Engineer: The surface our antibody Fv covers on PtsH, a bacterial protein, spans helices, a loop and a little strand.

The target sequence is MTDYKILSRTTTIKNALGMHARPAAMIAKLALNATAAIWIGDGENRADASSIIDMLSLGCPKGYEVTLEAENEADMPILDSIKDIIDKGFGENLDG

The starting design is VH: QITLKESGPTLVKPTQTLTLTCTVSGFSLTGYVVHWIRQPPGKALEWLGVILVGGRTKYNAAFMSRLTITKDNSKNQVVLTMNNMDPVDTATYYCARLEIDLLAIDYWGQGTLVTVSS VL: DIQMTQSPSSLSASVGDRVTITCKASQDISALLAWYQQKPGKAPKLLIYDASTRFTGVPDRFSGSGYGTDFTFTISSLQPEDIATYFCQQYISYPLTFGQGTKLEIK

Here is the predicted structure of the unmutated complex.
Amino acid sequence: MTDYKILSRTTTIKNALGMHARPAAMIAKLALNATAAIWIGDGENRADASSIIDMLSLGCPKGYEVTLEAENEADMPILDSIKDIIDKGFGENLDG
Amino acid sequence: QITLKESGPTLVKPTQTLTLTCTVSGFSLTGYVVHWIRQPPGKALEWLGVILVGGRTKYNAAFMSRLTITKDNSKNQVVLTMNNMDPVDTATYYCARLEIDLLAIDYWGQGTLVTVSS
Amino acid sequence: DIQMTQSPSSLSASVGDRVTITCKASQDISALLAWYQQKPGKAPKLLIYDASTRFTGVPDRFSGSGYGTDFTFTISSLQPEDIATYFCQQYISYPLTFGQGTKLEIK
């Protein structure tokens, strides 16, 4: 396919500590399976979901809305898996 | 038994293109990430690039214009192509498997020494 | 690029000694650091990942610690088969980068 479709999901950071190294590593493990780039953004900036340092640089604390974007339709199951771990607060405490 | 084995020429003349093949066994390329890393004699290891499970590649910016990494999942092969070789590219070349659950490289090939000289 | 600075570059110790090697990252890498053992003419072998977790089959005498920028690798009681070069590697960011190595010899 010569055209890219940007396929997206939106969710909110729920864990008390936000996007720190452990959540970023969990996201990266899923993104390493992707066919094309997967992005996570806060509306102003976006990071490659396979890059732990880039996701940490976004700084997304608890309560931030994030947008997940795939560049290839085949990666939508991975995008949904990333959304699921974010929705569950990465298995971390939600209340500080 | 997990193995990776690099194969290809051991002597290359300056300006020629190097092609190395990494043949893997004991795991599927559809589930693991493969890196190419080299070690010049007496120097630190240098990361060249990676091919992800789905075929996306990332390259070290220092080599980006000269590198291509491809794979054939059905042949269990990952191929490194490096153009315009120079004597400074003399090194032992490794392919290495990243275990996604660890985010760490857990198995390396034995490496192949590639000498670039006239 | 994240620079990994390792010290010492070489050391000599006796069987049974405690050996300590340090690795410093040029910026915060959290705990995303691995330690490798490389014997002459051989491929590197993974010893430690996540700064402190031993890889499968790695003897208890090998350990790692640290977080952020300063990391330590320890062999609690040096054995003759531990002659090798040891190096750290960060994996928080591409390009992956490696310490220059510490050559360990036995007196």
């Amino acid at each position: 396919m010569t055209d890219y479709k940007i396929l997206s999901r939106t969710t909110t950071i729920k864990n008390a500590l936000g996007m720190h190294a452990r959540p970023a590593a969990m996201i990266a493990k899923l993104a390493l399976n992707a066919t094309a780039a997967i992005w996570i953004g806060d509306g102003e900036n976006r990071a490659d979901a396979s890059s732990i340092i880039d996701m940490l640089s976004l700084g997304c604390p608890k309560g931030y809305e994030v947008t997940l974007e795939a560049e290839n339709e085949a990666d939508m199951p991975i995008l949904d898996s990333i959304k699921d771990i974010i929705d569950k607060g990465f298995g971390e405490n939600l209340d500080g | 038994q997990i193995t990776l084995k690099e194969s290809g020429p051991t002597l290359v003349k300056p300006t020629q293109t190097l092609t190395l093949t990494c043949t893997v066994s004991g795991f599927s390329l559809t589930g693991y990430v493969v890196h190419w890393i080299r070690q010049p004699p007496g120097k630190a290891l240098e990361w060249l690039g990676v091919i992800l499970v789905g075929g996306r590649t990332k390259y070290n910016a220092a080599f980006m214009s000269r590198l291509t990494i491809t794979k054939d999942n059905s042949k269990n092969q990952v191929v490194l192509t490096m153009n315009n070789m120079d004597p400074v590219d003399t090194a032992t070349y490794y392919c290495a498997r990243l275990e996604i659950d660890l985010l760490a490289i857990d198995y390396w090939g034995q490496g192949t020494l590639v000498t670039v000289s006239s | 690029d994240i620079q990994m600075t390792q010290s010492p570059s070489s050391l000599s110790a006796s069987v049974g000694d405690r050996v300590t090697i340090t690795c410093k990252a040029s910026q915060d890498i959290s705990a995303l650091l691995a330690w490798y053992q490389q014997k002459p003419g051989k491929a590197p072998k993974l010893l430690i990942y996540d700064a402190s977790t031993r890889f499968t089959g790695v003897p208890d005498r090998f350990s790692g610690s640290g977080y952020g920028t300063d990391f330590t690798f320890t062999i609690s009681s040096l054995q003759p088969e531990d002659i090798a070069t040891y190096f750290c590697q960060q994996y928080i960011s591409y390009p992956l980068t490696f310490g220059q190595g510490t050559k360990l010899e036995i007196k």

Analyst: None of these binders has been made or tested, so structures and outcomes alike are predictions. Numbering is sequential along each chain. Binder residues are marked heavy or light, and all others belong to the target.

Engineer: Light Ser30 grazes Ala21. Is light Ser30→Tyr predicted to improve on the start?

Analyst: No, they are roughly equal, so the start stays. The ring rests against Ala21 and Leu56, but heavy-chain contacts with Asn33 and Ser50 are lost, perhaps cancelling the gain.

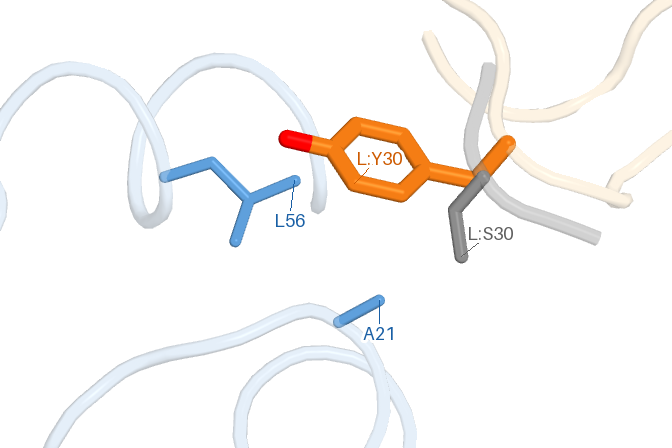
Light Ser30→Tyr beside Ala21 and Leu56, with the old side chain gray, the new one orange and target residues blue. The close-ups each come from a single predicted structure, whose polar contacts are dashed; a bond that most other predictions lack is treated as absent in the text.

Engineer: Heavy Leu52 lies against target Leu32. With heavy Leu52→Tyr, would binding get stronger?

Analyst: Yes, it is predicted to, and this becomes the running best. Tyrosine keeps that contact and reaches Ser50, hydrogen-bonding to it in place of heavy Lys58. Its loop, CDR-H2, gains backbone bonds to Asn33 and Ala34, suggesting a closer fit.

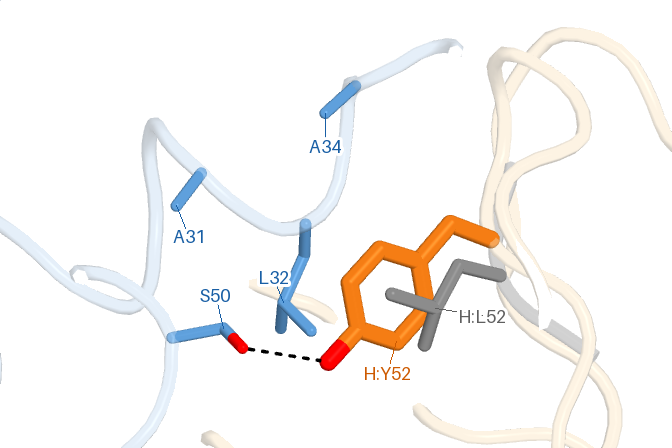
Heavy Leu52→Tyr with target Leu32, Ala34 and Ser50.

Engineer: Light Ile92 touches Ile52 and Ile53 and bonds to the latter's backbone. After light Ile92→Leu, is binding more or less avid?

Analyst: Much less, by prediction. Leucine keeps only Ile52, and CDR-H2 loses backbone bonds too. Where the side chain branches seems to matter on this hydrophobic patch.

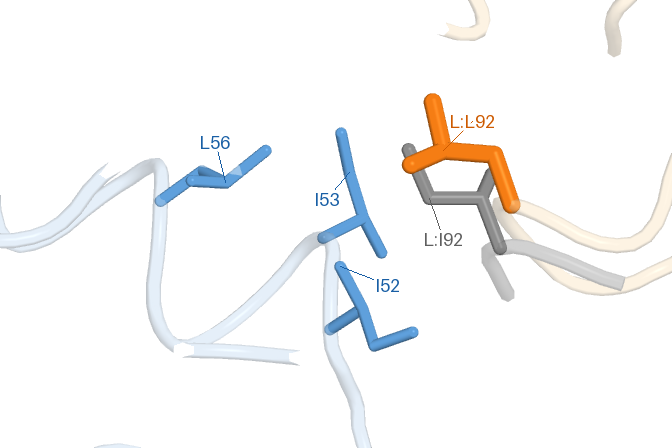
Light Ile92→Leu with target Ile52, Ile53 and Leu56.

Engineer: Heavy Gly54 bonds through its backbone to Asn33, Ala34 and Thr35, heavy Leu103 contacts Ala25 and Lys29, and light Gln27 brushes Ile53. What is the effect of heavy Gly54→Ser + heavy Leu103→Asp + light Gln27→Met?

Analyst: Strongly negative, as computed. The binder cannot be placed reliably, so contacts offer no explanation and no single edit takes the blame.

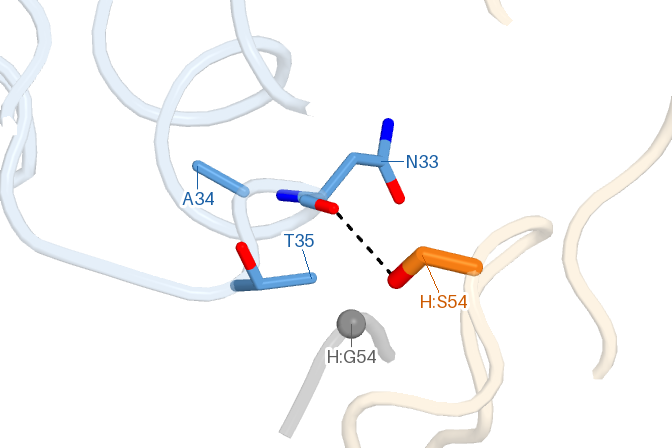
Heavy Gly54→Ser with target Asn33, Ala34 and Thr35.

Engineer: At that same contact with Ala25 and Lys29, is heavy Leu103→Trp an improvement?

Analyst: No, a large predicted setback. Tryptophan keeps Lys29 but trades Ala25 for Ala28, Leu32 and Ile52. Despite touching more, it may be too bulky to sit well against the helix.

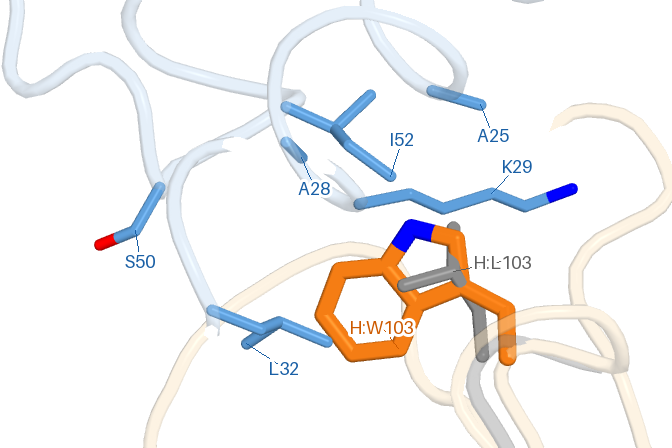
Heavy Leu103→Trp with target Ala25, Ala28, Lys29, Leu32 and Ile52.

Engineer: Heavy Ile100 leans on Lys29 and Leu32. Would heavy Ile100→Thr strengthen binding?

Analyst: No, predicted binding weakens sharply. Threonine holds only Leu32, and heavy Arg56 loses its backbone bond to Ala34. A smaller, polar residue probably cannot cover the hydrocarbon stem of Lys29.

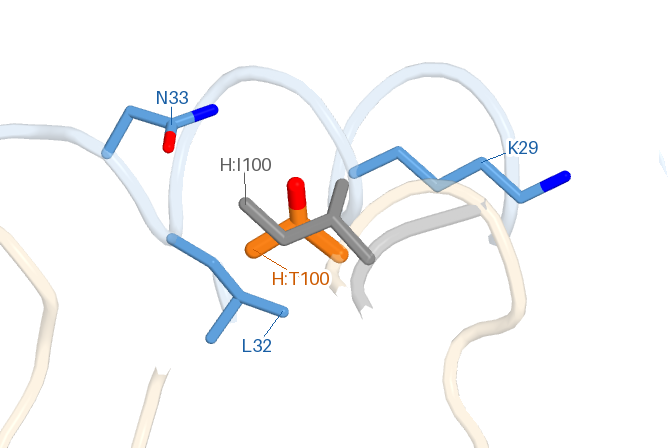
Heavy Ile100→Thr with target Lys29, Leu32 and Asn33.

Engineer: Heavy Gly55 shares a backbone hydrogen bond with Ala34. Does heavy Gly55→Ser tighten or loosen binding?

Analyst: It loosens it greatly in the model. Serine finds no lasting contact, and neighbouring backbone bonds to Leu32, Asn33 and Ala34 disappear. The turn may need a conformation that glycine adopts most easily.

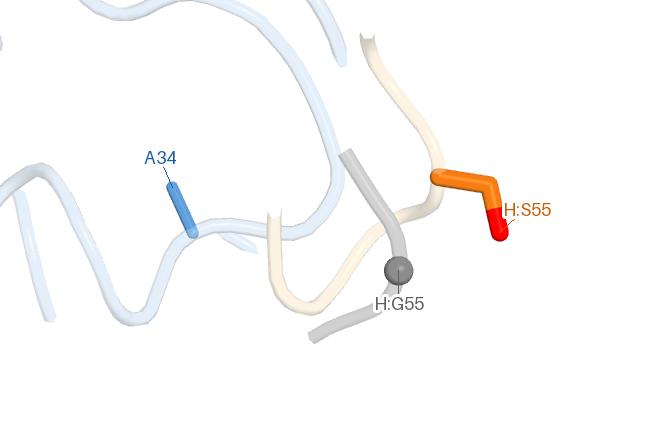
Heavy Gly55→Ser with target Ala34.

Engineer: Light Leu32 touches target Ile52. What is the predicted effect of light Leu32→Phe?

Analyst: Positive, and it joins heavy Tyr52 in the running best. The ring retains Ile52 and adds Ala21 and Ala25, whose small side chains plausibly leave room for a broad nonpolar face.

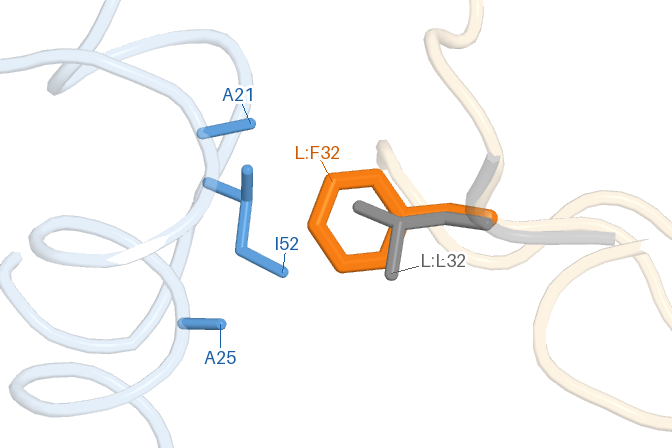
Light Leu32→Phe with target Ala21, Ala25 and Ile52.

Engineer: Heavy Arg56 runs along Ala34 through Ala37, with backbone bonds there, a salt bridge to Asp48 and a hydrogen bond to Ser50. Heavy Ala104 has no stable contact, and light Tyr94 skims target Leu32 and Ser50. Does heavy Arg56→Leu + heavy Ala104→Val + light Tyr94→Leu beat the running best?

Analyst: Yes, it is a predicted improvement, and all three carry forward. Heavy Leu56 gives up Asp48 and Ser50 but lies against Ala34, Thr35 and Ala36, still bonded to the Ala34 backbone. The other two make no steady contact, though this step alone cannot assign credit.

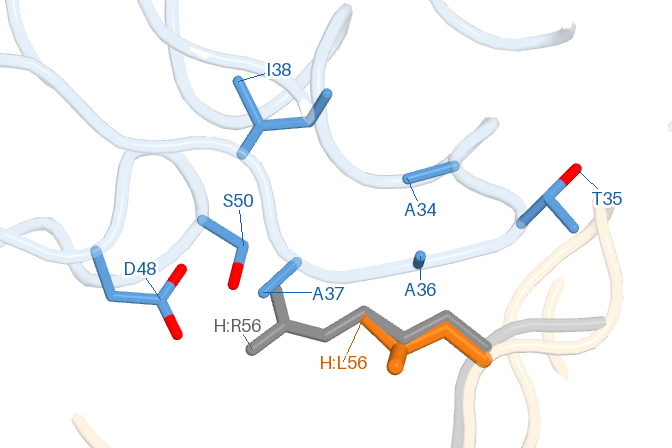
Heavy Arg56→Leu with target Ala34 through Ile38, Asp48 and Ser50.

Engineer: Heavy Tyr52 meets target Leu32 and Ser50, heavy Val53 meets Leu32 and Asn33, and light Phe32 covers Ala21, Ala25 and Ile52. Would heavy Tyr52→Ser + heavy Val53→Phe + light Phe32→Asn bind more strongly?

Analyst: No, far more weakly by prediction, with no trustworthy pose to inspect. Removing two helpful rings is a plausible cause, but the edits cannot be separated.

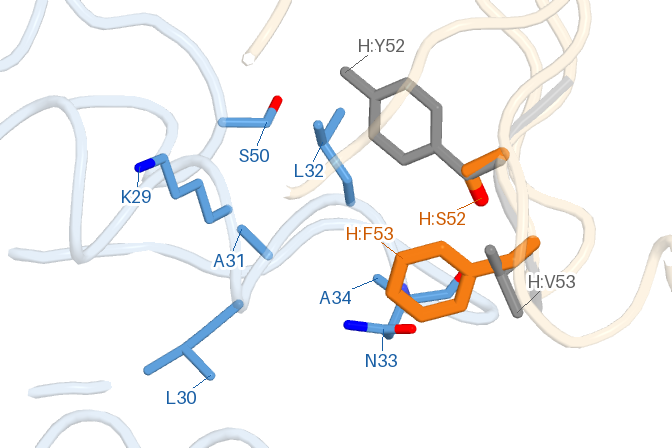
Heavy Tyr52→Ser + heavy Val53→Phe, overlaid on the earlier design's pose, with target Lys29 through Ala34 and Ser50.

Engineer: Heavy Lys58 pairs with Asp48, heavy Leu103 contacts Ala25 and Lys29, and light Ser30 grazes Ala21. After heavy Lys58→Asn + heavy Leu103→Asp + light Ser30→Tyr, is binding more or less avid?

Analyst: Less avid, the prediction suggests, and the pose changes. Heavy Asn58 just reaches Leu17 and Glu92, heavy Asp103 keeps Ala25, and light Tyr30 meets Leu30 and Ser81 while bonding to Asp84. Losing both a salt bridge and a hydrophobic side chain may unseat the binder.

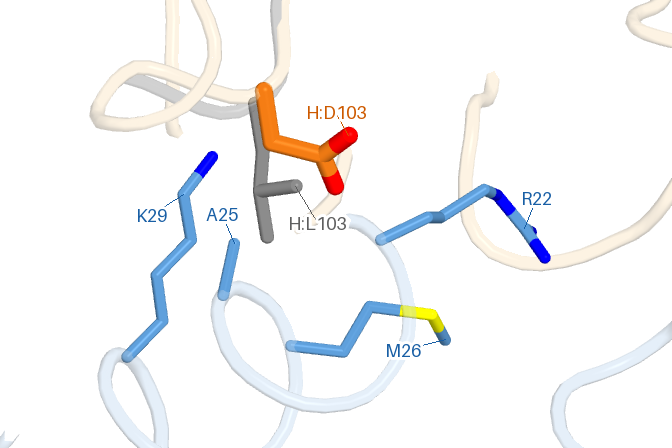
Heavy Leu103→Asp, with the old binder overlaid on the new pose, beside target Arg22, Ala25, Met26 and Lys29.

Engineer: Heavy Val53 touches Asn33 and bonds to the backbone of target Leu32. What effect does heavy Val53→Pro have?

Analyst: A negative one, as modelled. Proline only brushes those residues, and heavy Tyr52 loses Ser50 to heavy Lys58. Proline's rigid ring and missing amide hydrogen probably disturb the backbone pairing.

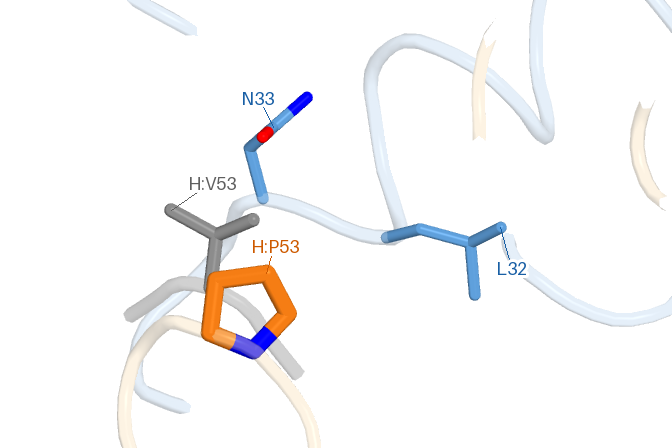
Heavy Val53→Pro with target Leu32 and Asn33.

Engineer: Heavy Leu56 covers Ala34, Thr35 and Ala36. Is the reversal, heavy Leu56→Arg, predicted to be an improvement?

Analyst: No, it falls far behind. Arginine touches Ala36 and Ala37 and regains the Asp48 salt bridge, but backbone bonds to Ala34 and Leu32 go, as does heavy Tyr52's hold on Ser50. This isolates leucine's value in the current design, where seating the loop apparently outweighs an extra charge pair.

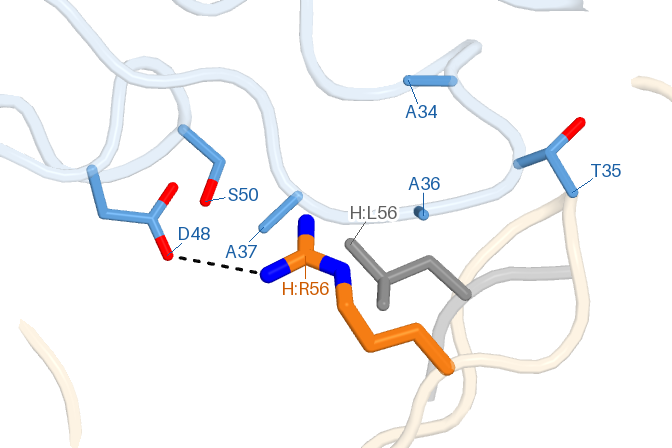
Heavy Leu56→Arg with target Ala34 through Ala37, Asp48 and Ser50.

Engineer: Heavy Asp101 has a backbone hydrogen bond with Lys29. Would heavy Asp101→Gln strengthen binding?

Analyst: No, computed binding stays about the same, so aspartate remains. The bond persists, suggesting that the negative charge matters little.

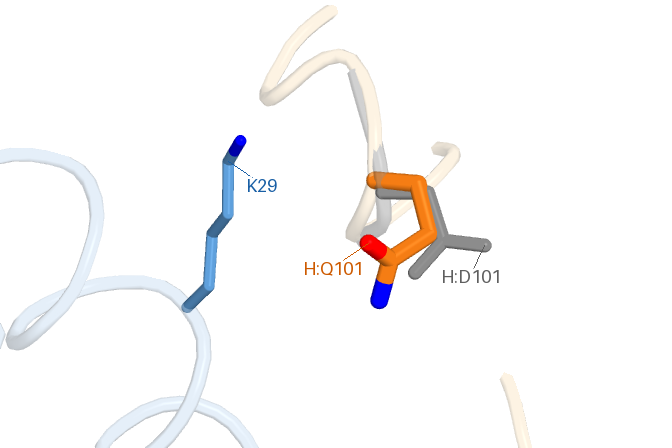
Heavy Asp101→Gln with target Lys29.

Engineer: Heavy Gly54 bonds to Asn33, Ala34 and Thr35. After heavy Gly54→Ile, is the grip tighter or looser?

Analyst: It is expected to be much looser. Isoleucine merely rests on Thr35, and heavy Leu56 loses Ala34. A branched side chain likely keeps the two backbones apart.

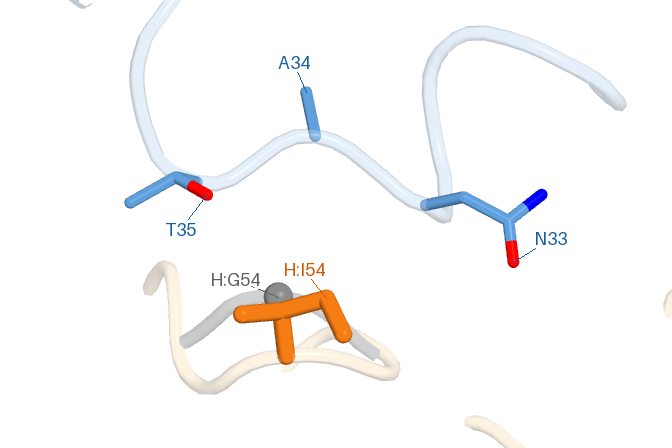
Heavy Gly54→Ile with target Asn33, Ala34 and Thr35.

Engineer: Where heavy Leu56 lies along Ala34 through Ala36, what is the effect of heavy Leu56→Thr?

Analyst: Strongly negative, by prediction. Threonine scarcely reaches Thr35 and Ala36, and the bonds to Ala34, Leu32 and Ser50 vanish. Since arginine also fares poorly, the position seems to favor a medium-length nonpolar side chain.

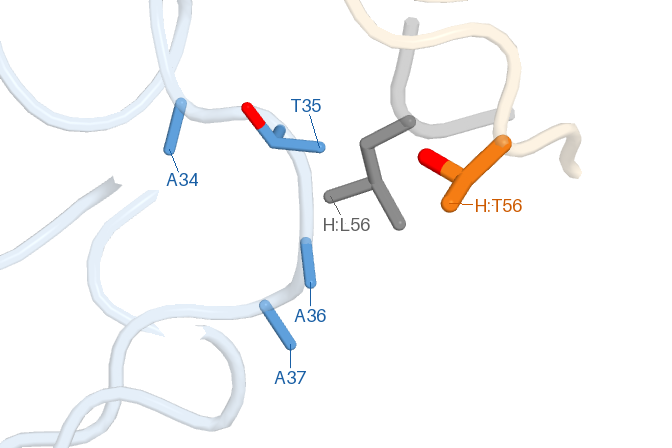
Heavy Leu56→Thr with target Ala34 through Ala37.

Engineer: Which design comes out best overall?

Analyst: The one carrying heavy Leu52→Tyr + heavy Arg56→Leu + heavy Ala104→Val + light Leu32→Phe + light Tyr94→Leu. It is predicted to bind far better than the start, with a confidently modelled interface.

Its sequence is VH: QITLKESGPTLVKPTQTLTLTCTVSGFSLTGYVVHWIRQPPGKALEWLGVIYVGGLTKYNAAFMSRLTITKDNSKNQVVLTMNNMDPVDTATYYCARLEIDLLVIDYWGQGTLVTVSS VL: DIQMTQSPSSLSASVGDRVTITCKASQDISAFLAWYQQKPGKAPKLLIYDASTRFTGVPDRFSGSGYGTDFTFTISSLQPEDIATYFCQQYISLPLTFGQGTKLEIK

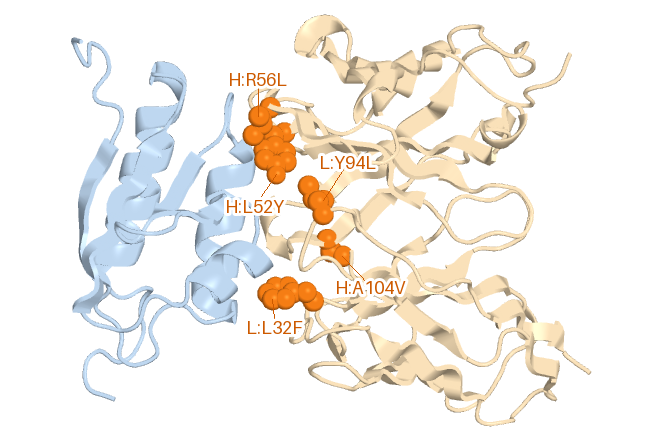
The whole final complex, with the target pale blue, the binder pale orange and side chains that differ from the start as orange spheres.

Engineer: What does this target want from a binder?

Analyst: The predictions favor a CDR-H2 that hydrogen-bonds through its backbone along target Leu32 to Thr35. That means heavy Val53, glycines at heavy 54 and 55, and nonpolar heavy Leu56, with heavy Tyr52 reaching Ser50 and heavy Lys58 pairing with Asp48.

On the helices they favor well-fitted hydrophobic side chains: heavy Ile100 and heavy Leu103 around Lys29, aromatic light Phe32 over Ala21, Ala25 and Ile52, and beta-branched light Ile92 against Ile52 and Ile53. They argue against replacing those glycines, and against proline at heavy 53, arginine or threonine at heavy 56, threonine at heavy 100, tryptophan at heavy 103 and even leucine at light 92.